# Design review: a nanobody against a bacterial CIA30 family protein

Target, a bacterial CIA30 family protein or one domain of it: MGGVSRETVALATIDGRRCVRLTGEVSLENNGGFIQMALDLNREGLLDASAYNGLRLLVRGNGEEYNVHLRTPDTVRPWQSYRASFSAPDEWQEVRLPFAEFQPYRLDTPLDVSRLRRLGLVAIGRPFQADLCVAEVSLY

Starting nanobody (VHH, 114 residues): QVQLVETGGGLVQPGGSLRLSCTASGFTRIFLFMTWYRQAPGKQRELVAVIDLVVDDTNYTDSVRGRFTISRDNTKNMVYLQMNSLKPEDTAVYYCNVNAGESWGQGTQVTVSS

Modelled complex:
Amino acid sequence: MGGVSRETVALATIDGRRCVRLTGEVSLENNGGFIQMALDLNREGLLDASAYNGLRLLVRGNGEEYNVHLRTPDTVRPWQSYRASFSAPDEWQEVRLPFAEFQPYRLDTPLDVSRLRRLGLVAIGRPFQADLCVAEVSLY
Amino acid sequence: QVQLVETGGGLVQPGGSLRLSCTASGFTRIFLFMTWYRQAPGKQRELVAVIDLVVDDTNYTDSVRGRFTISRDNTKNMVYLQMNSLKPEDTAVYYCNVNAGESWGQGTQVTVSS
């Protein structure tokens, strides 16, 4: 049976903490299989985060490494983003990702933190079982 | 700071309906899910309904399931609670909340009385 990346995003409560949970099997079939949960950072436009240093996440995972993908008006193609990674152990933890650590993928334009559009929490790059809970995303 | 404004409460007879609205603002917090709680006099605040803002998955406390519907506006930071078949035991101040945060608005009073 061939693997196909499929995700489930659902509400969960883990150790008494409400969260949104991403689960599923990541497969490399069809060149670049991935699963994700994605959010508009400002539903009424773009988020200006120029007064802040980065993203703060409250997460719990399964010991795997995950990515944050940021998109702006400069990421005009679906495969373009600005990316940073983090490890998510099997316990609730705070993760801080400075904007300076985000690397452009498939574009040359520097990240413009004054015009953030979408954020993706992404399981990508290798076959594995994703299990990531996110209870908070904020600016710091 | 997250700012929460609840509206739409009022006095209604048993069997009636109300639609509550919650507006949340505050660009330091990215909204993952929004929750309605309620607090009757002398009781602890209890969860009523929750919706995630990723895929619109929902959950309800048993006492309101089938009568209340949580929903959101895809183009605005607004979440609604449609309350049908209201009962006296639904009387409470209703609050919304973002990401189980510690910030609260003033709430909106719902009173179900003959």

The site lay mostly on the target's β-strands, with loops along one side. The binder's CDR1 ran beside the strand spanning V134 to L139, forming backbone hydrogen bonds and a salt bridge to the target's E136. CDR2 covered a hydrophobic patch made of the target's V9, L11, M37 and L39, while framework residues reached its R18 and R43.

All structures here were computed, and each reported effect reflects a model's assessment of the interface, with nothing measured. Numbering is sequential along each chain and follows no antibody scheme. Edits always name binder residues, and each round was built on and compared with the incumbent, the best design up to that point.

## The E136 salt bridge and the hydrophobic patch

Round 1 made R29K in CDR1 and V50K in CDR2. This binder was predicted to bind far less avidly than the incumbent, the starting design. R29 had formed the salt bridge with the target's E136, and V50 had rested against the target's L11. The variant could not be docked with confidence, so its contacts were unknown. Lysine kept the charge at position 29 but put a new one beside a hydrophobic residue at 50, a plausible though untested cause. Neither edit was kept.

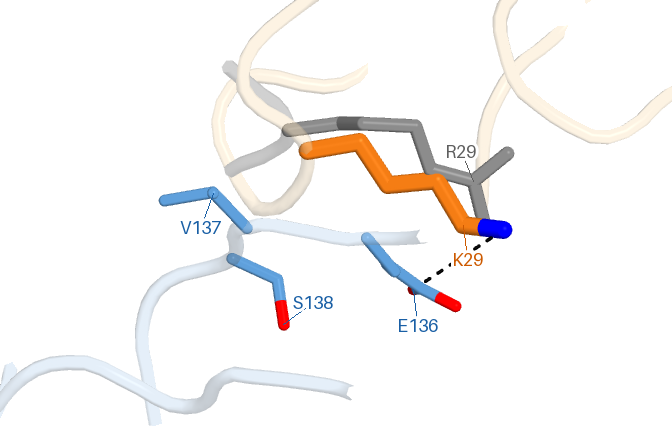
R29K beside the target's E136, V137 and S138, with the old side chain gray, the new one orange and target residues blue. The close-ups each come from a single predicted structure, whose polar contacts are dashed; the discussion ignores those that don't recur across predictions.

Round 2 paired R29Y with V54P. What these edits did, in the model, was sharply reduce binding. Y29 lay against the target's S138 in place of bridging to E136. P54 kept valine's contacts with the target's M37 and L39 but no longer reached V9, and binder Y37 and D57 lost their hydrogen bond to R18 and packing with L11, respectively. Proline restricts the backbone and may have unsettled CDR2. The pair was dropped.

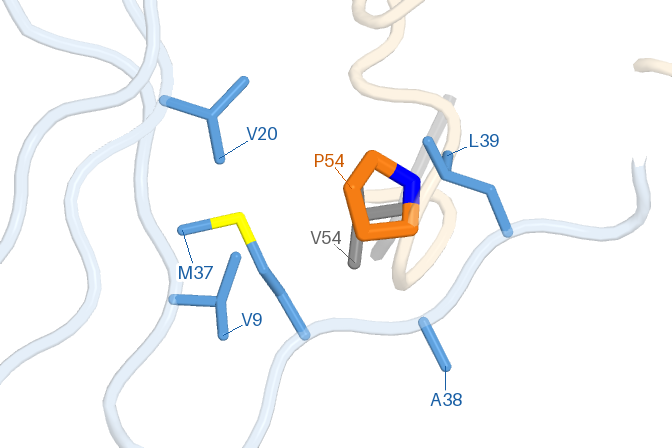
V54P among the target's V9, V20, M37 and L39.

Round 3 combined D52N, V54I and D57E, all in CDR2, and tended to improve predicted binding. N52 and I54 retained their predecessors' contacts, and both now reached the target's V20. E57 preserved the packing with the target's A10 and L11 and the hydrogen bond to the L11 backbone, while binder D73 gained a backbone hydrogen bond to the target's R43. Removing a charge and adding a little hydrocarbon probably suited this nonpolar patch, though no single edit could be credited. All three were carried into the new incumbent.

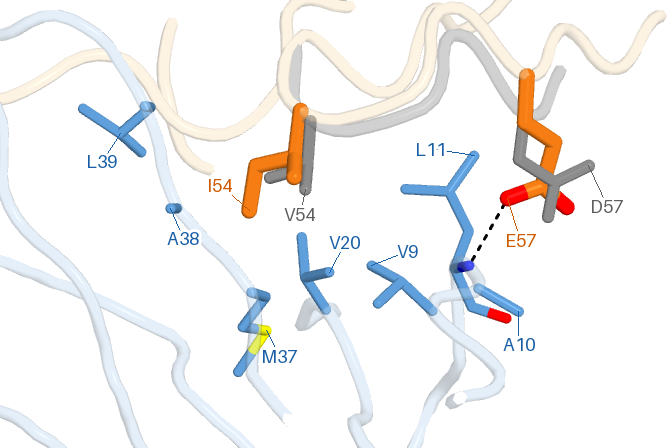
V54I and D57E against the target's V9, A10, L11, V20, M37 and L39.

## CDR3 and the edge of the sheet

Round 4 introduced N99D and A100F in CDR3. The expected effect on affinity was strongly detrimental. N99 had hydrogen-bonded to the target's E136, whereas D99 held no lasting contact, as might be expected of one carboxylate near another. F100 leaned on the target's R18, where alanine had touched nothing steadily, but CDR2 lost packing with the target's V9 and L11. Both edits were discarded.

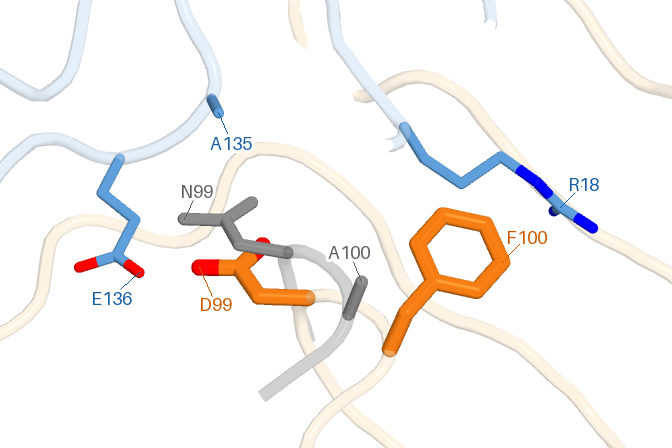
N99D and A100F near the target's R18, A135 and E136.

Round 5 brought in R29V and V50T, after which the binder was predicted to be neither appreciably tighter nor weaker. V29 gave up the salt bridge and only grazed the target's V137 and S138. T50, similar in shape to valine, stayed against the target's L11 and added a hydrogen bond to R18, as did binder T35. Either the salt bridge mattered little or the new bonds made up for it. The incumbent stayed.

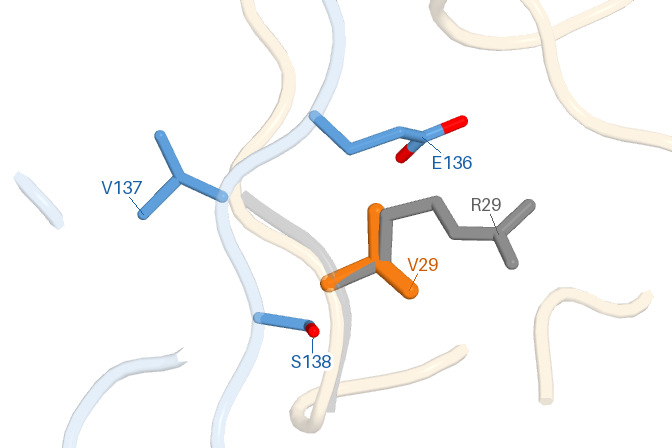
R29V beside the target's E136, V137 and S138.

Round 6 made T28G and A100N. The resulting binder was expected to bind more avidly than the incumbent. G28 lost threonine's contact with the target's Y52 but kept the backbone hydrogen bond to L139, which needs no side chain. N100 gave a previously idle position a hydrogen bond to the backbone of the target's R18, while binder D73 lost its bond to R43. The new amide bond, or extra freedom in the CDR1 backbone, could have accounted for the gain. Both edits were carried forward in the new incumbent.

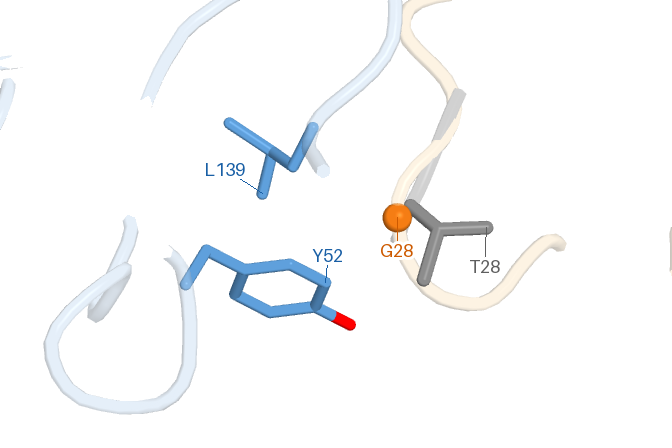
T28G next to the target's Y52 and L139.

Round 7 paired R29E with N100I, and their computed effect was to reduce binding. E29 reversed the charge near the target's E136 and merely brushed V137 and S138. I100, lacking a polar side chain, lost the bond to the target's R18 backbone, and binder N99 also let go of E136. Binder G28 and D73 gained backbone hydrogen bonds to the target's Y52 and R43, but these apparently did not compensate. The edits were dropped.

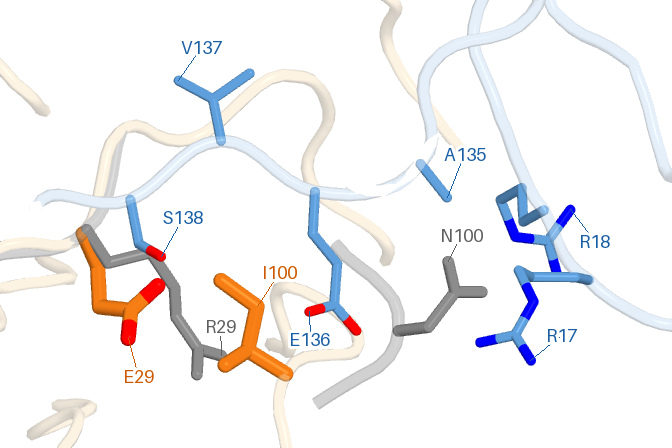
R29E and N100I with the target's R17, R18, E136, V137 and S138.

Round 8 changed CDR1 through R29K, I30L and L32K, a combination that greatly worsened predicted binding. In the incumbent, R29 bridged to the target's E136, I30 nestled among L39, L41 and V137, and L32 lay along V134 to V137. No reliable binding mode emerged for the variant. Replacing a well-packed leucine with a charged lysine was a likely problem, although the other edits could not be cleared. None was retained.

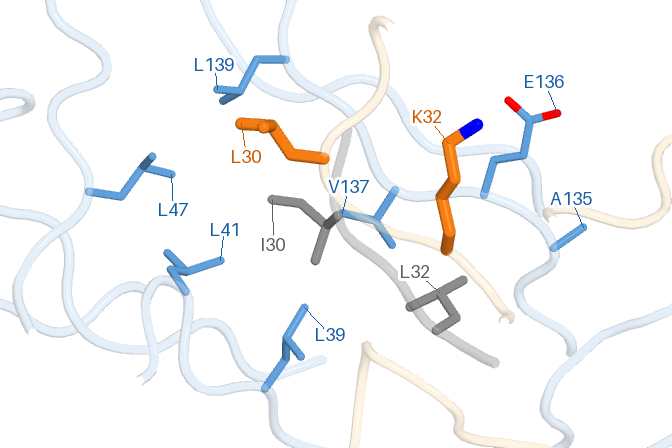
L32K and I30L near the target's L39, L41, A135, E136 and V137.

## The surfaces around L11 and V137

Round 9 applied N52L, V55N and N99G. The predicted effect on affinity was detrimental. L52 stayed on the target's L11 but traded V20 for A10, and the polar N55 scarcely met V9, which valine had covered. G99 had no side chain to bond with the target's E136. Binder R29 also lost its salt bridge to that glutamate, and binder E102 came close to it with the same charge. Losses in both regions may have contributed, and the incumbent was unchanged.

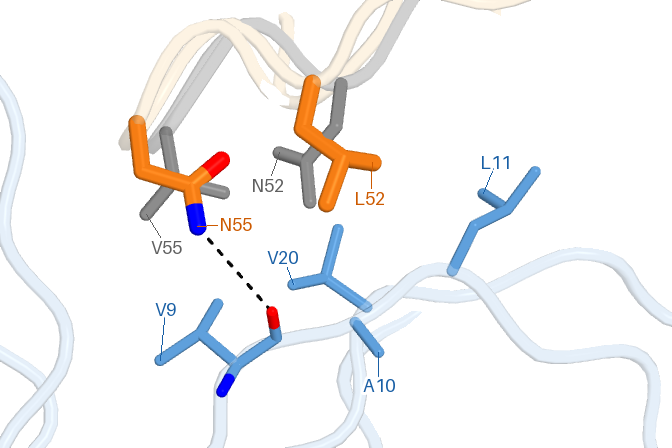
N52L and V55N over the target's V9, A10, L11 and V20.

Round 10 made R29G, I30T and L32S. With these in place, the nanobody became a far weaker binder in the prediction. The model found no trustworthy placement for it. The edits removed the side chain bridging to the target's E136 and put small hydroxyl-bearing residues where I30 and L32 had gripped the region around the target's V137. As in round 8, this suggested that CDR1 depended on its hydrophobic side chains. All three were discarded.

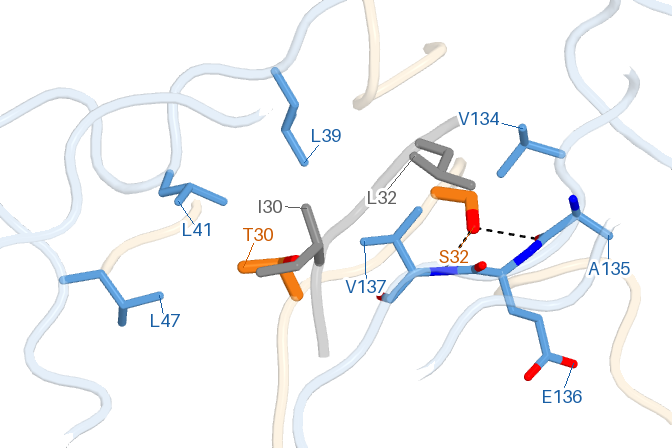
L32S and I30T near the target's L39, L41 and V134 to V137.

Round 11 combined T35S with N52Y. This variant was expected to bind much less avidly than the incumbent. T35 had lightly touched the target's R18, and S35 made no persistent contact. Y52 of the binder kept the target's L11 and V20, added A10 and hydrogen-bonded to the L11 backbone. However, binder V50 came off L11, and binder R29 and L32 lost packing with E136 and A135. The ring may have won its contacts by displacing other parts of the binder. Neither edit was kept.

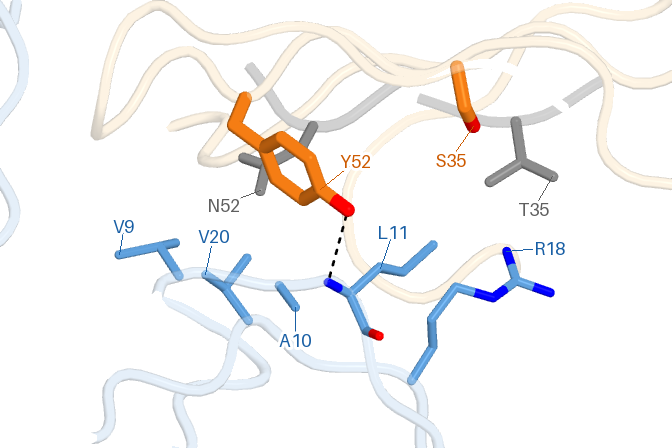
N52Y and T35S with the target's A10, L11, R18 and V20.

Round 12 introduced G28R, I30F and V55L. What they did was reduce modelled binding by a large margin. R28 added packing and a hydrogen bond with the target's Y52, F30 extended isoleucine's reach to L47, S138 and L139, and L55 still covered V9. CDR1 also kept its backbone bonds, so the contacts did not explain the result. Strain from the bulkier side chains was one possibility. The edits were dropped.

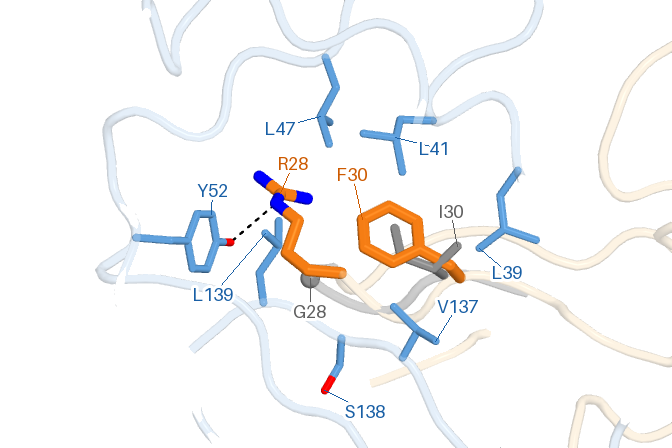
I30F and G28R against the target's L39, L41, L47, Y52 and V137 to L139.

Round 13 paired L32S with N99R, which tended to worsen predicted binding. S32 hydrogen-bonded to the target's V137 backbone but lost leucine's contacts with V134 and A135. R99 formed a salt bridge with the target's E136 while approaching its like-charged R56. The binder also shifted: R29 left E136 and took over the L139 backbone bond from G28. This slippage suggested that L32 helped hold CDR1 in register, though the new arginine could also have pulled the binder over. The incumbent remained.

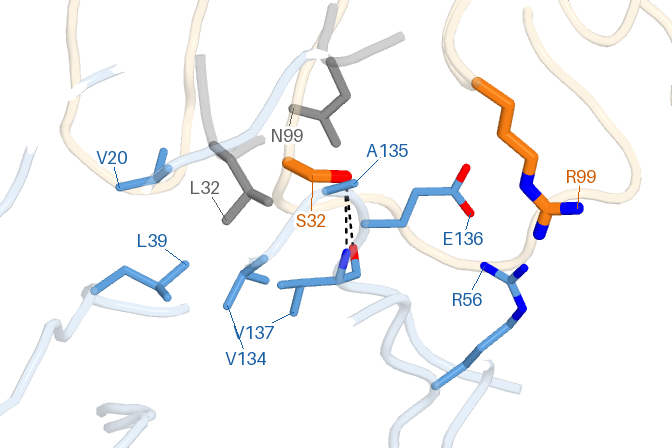
L32S and N99R with the target's R56 and V134 to V137.

## The L39 and L41 pocket and the CDR2 rim

Round 14 made I30W and N52L. The computed effect on affinity was severely detrimental. W30 spread onto the target's L47, S138 and L139 and hydrogen-bonded to the L41 backbone, while L52 added V9 and A10. Meanwhile, binder E57 lost its bond to the target's L11 backbone, I54 left V20, and R29 lost packing with E136. The larger side chains may have disturbed the fit of their neighbours. Both were discarded.

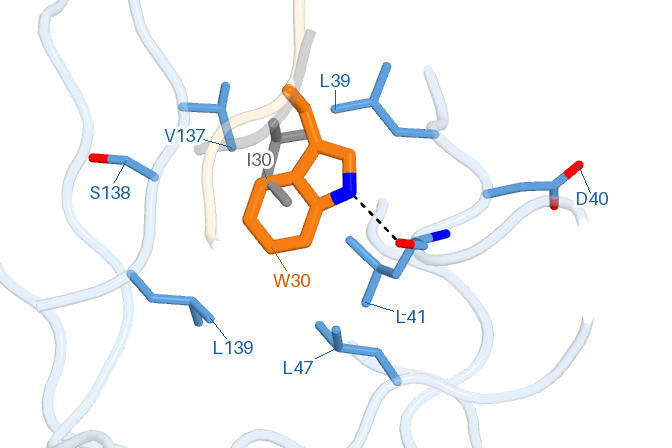
I30W among the target's L39, L41, L47 and V137 to L139.

Round 15 brought in G28L, N52Y and E57I, and the binder became far weaker by prediction. L28 touched the target's Y52 and kept the L139 backbone bond, and the tyrosine at binder position 52 covered L11 and V20 as asparagine had. I57 lost all steady contact, including glutamate's hydrogen bond to the target's L11 backbone. Binder N74 and N99 also lost their bonds to the target's R43 and E136. The added hydrophobic bulk seemed a poor exchange for these polar links, and none of the edits was kept.

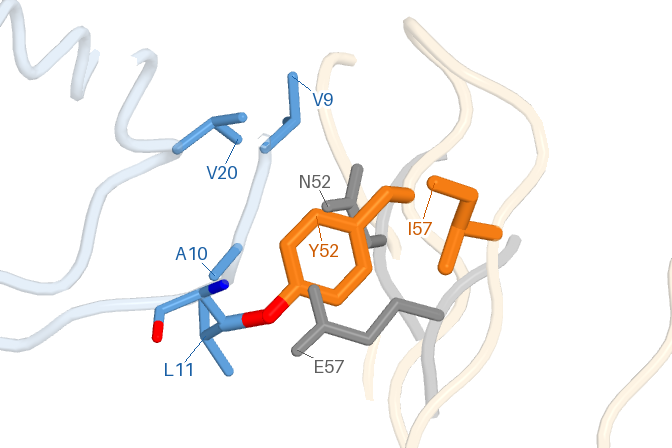
N52Y and E57I beside the target's V9, A10, L11 and V20.

Round 16 paired F27I with E57L. This binder was predicted to bind far less avidly than the incumbent. I27 hardly reached the target's Y52, against which the phenylalanine ring had rested. L57 retained contact with the target's A10 but lost both the packing and the backbone hydrogen bond at L11. Together with round 15, this pointed to a need for a hydrogen-bonding side chain at 57, although the missing ring may also have mattered. The pair was dropped.

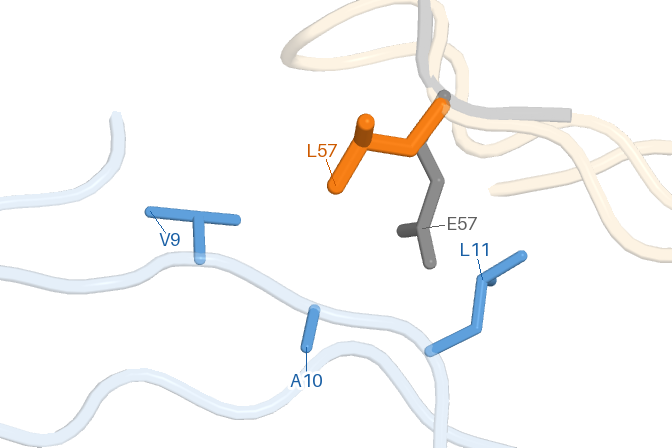
E57L next to the target's V9, A10 and L11.

Round 17 applied T35D, I54M and N100D. Their modelled effect was a steep reduction in binding. D35 gained a salt bridge with the target's R18, but D100 lost the bond to that residue's backbone, possibly because aspartate lacks the donor of asparagine's amide. M54 reached the target's A38 and left V9, a contact proline had also lost. Binder R29 and N99 both released the target's E136. The new salt bridge evidently did not offset these losses, and the incumbent stood.

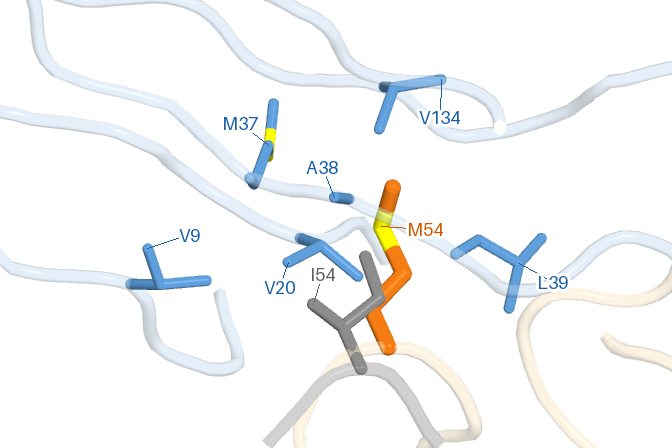
I54M among the target's V9, V20, M37, A38 and L39.

## The interface as a whole

The best design was the round 6 incumbent, carrying T28G, D52N, V54I, D57E and A100N. It was predicted to bind far better than the starting nanobody, with a confidently modelled interface.

Final sequence: QVQLVETGGGLVQPGGSLRLSCTASGFGRIFLFMTWYRQAPGKQRELVAVINLIVDETNYTDSVRGRFTISRDNTKNMVYLQMNSLKPEDTAVYYCNVNNGESWGQGTQVTVSS

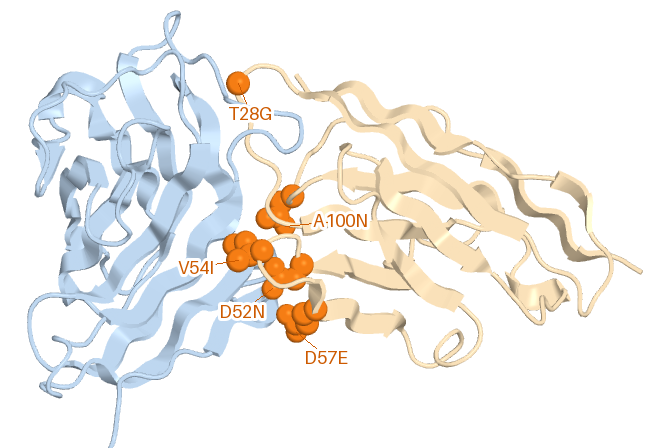
The final complex, with the target pale blue, the binder pale orange and side chains that differ from the start shown as orange spheres.

Because edits always came in groups, preferences at single positions remained inferences. In CDR1, the predictions favored backbone pairing of binder G28 and I30 with the target's L139 and V137, supported by medium-sized aliphatic side chains at 30 and 32 and by F27 against the target's Y52. Variants with aromatics at 30, polar residues at 32 or long side chains at 28 all fared worse. Binder R29 suited the target's E136, though valine was tolerated alongside V50T.

In CDR2, the predictions favored compact side chains: valine at 50 and 55, asparagine at 52, and isoleucine at 54 spanning the target's V9, V20, M37 and L39. Position 57 appeared to need a polar group, such as glutamate, that could bond to the target's L11 backbone. In CDR3, neutral asparagines at 99 and 100 were preferred, bonding to the target's E136 and R18 backbone. Binder F33 and Y37 also engaged R18 and were never varied.

The predictions argued against lysine on the hydrophobic surfaces, aspartate at 99 or 100, and leucine or tyrosine at 52. Above all, they favored preserving the joint fit of the three loops over enlarging a side chain for extra contact.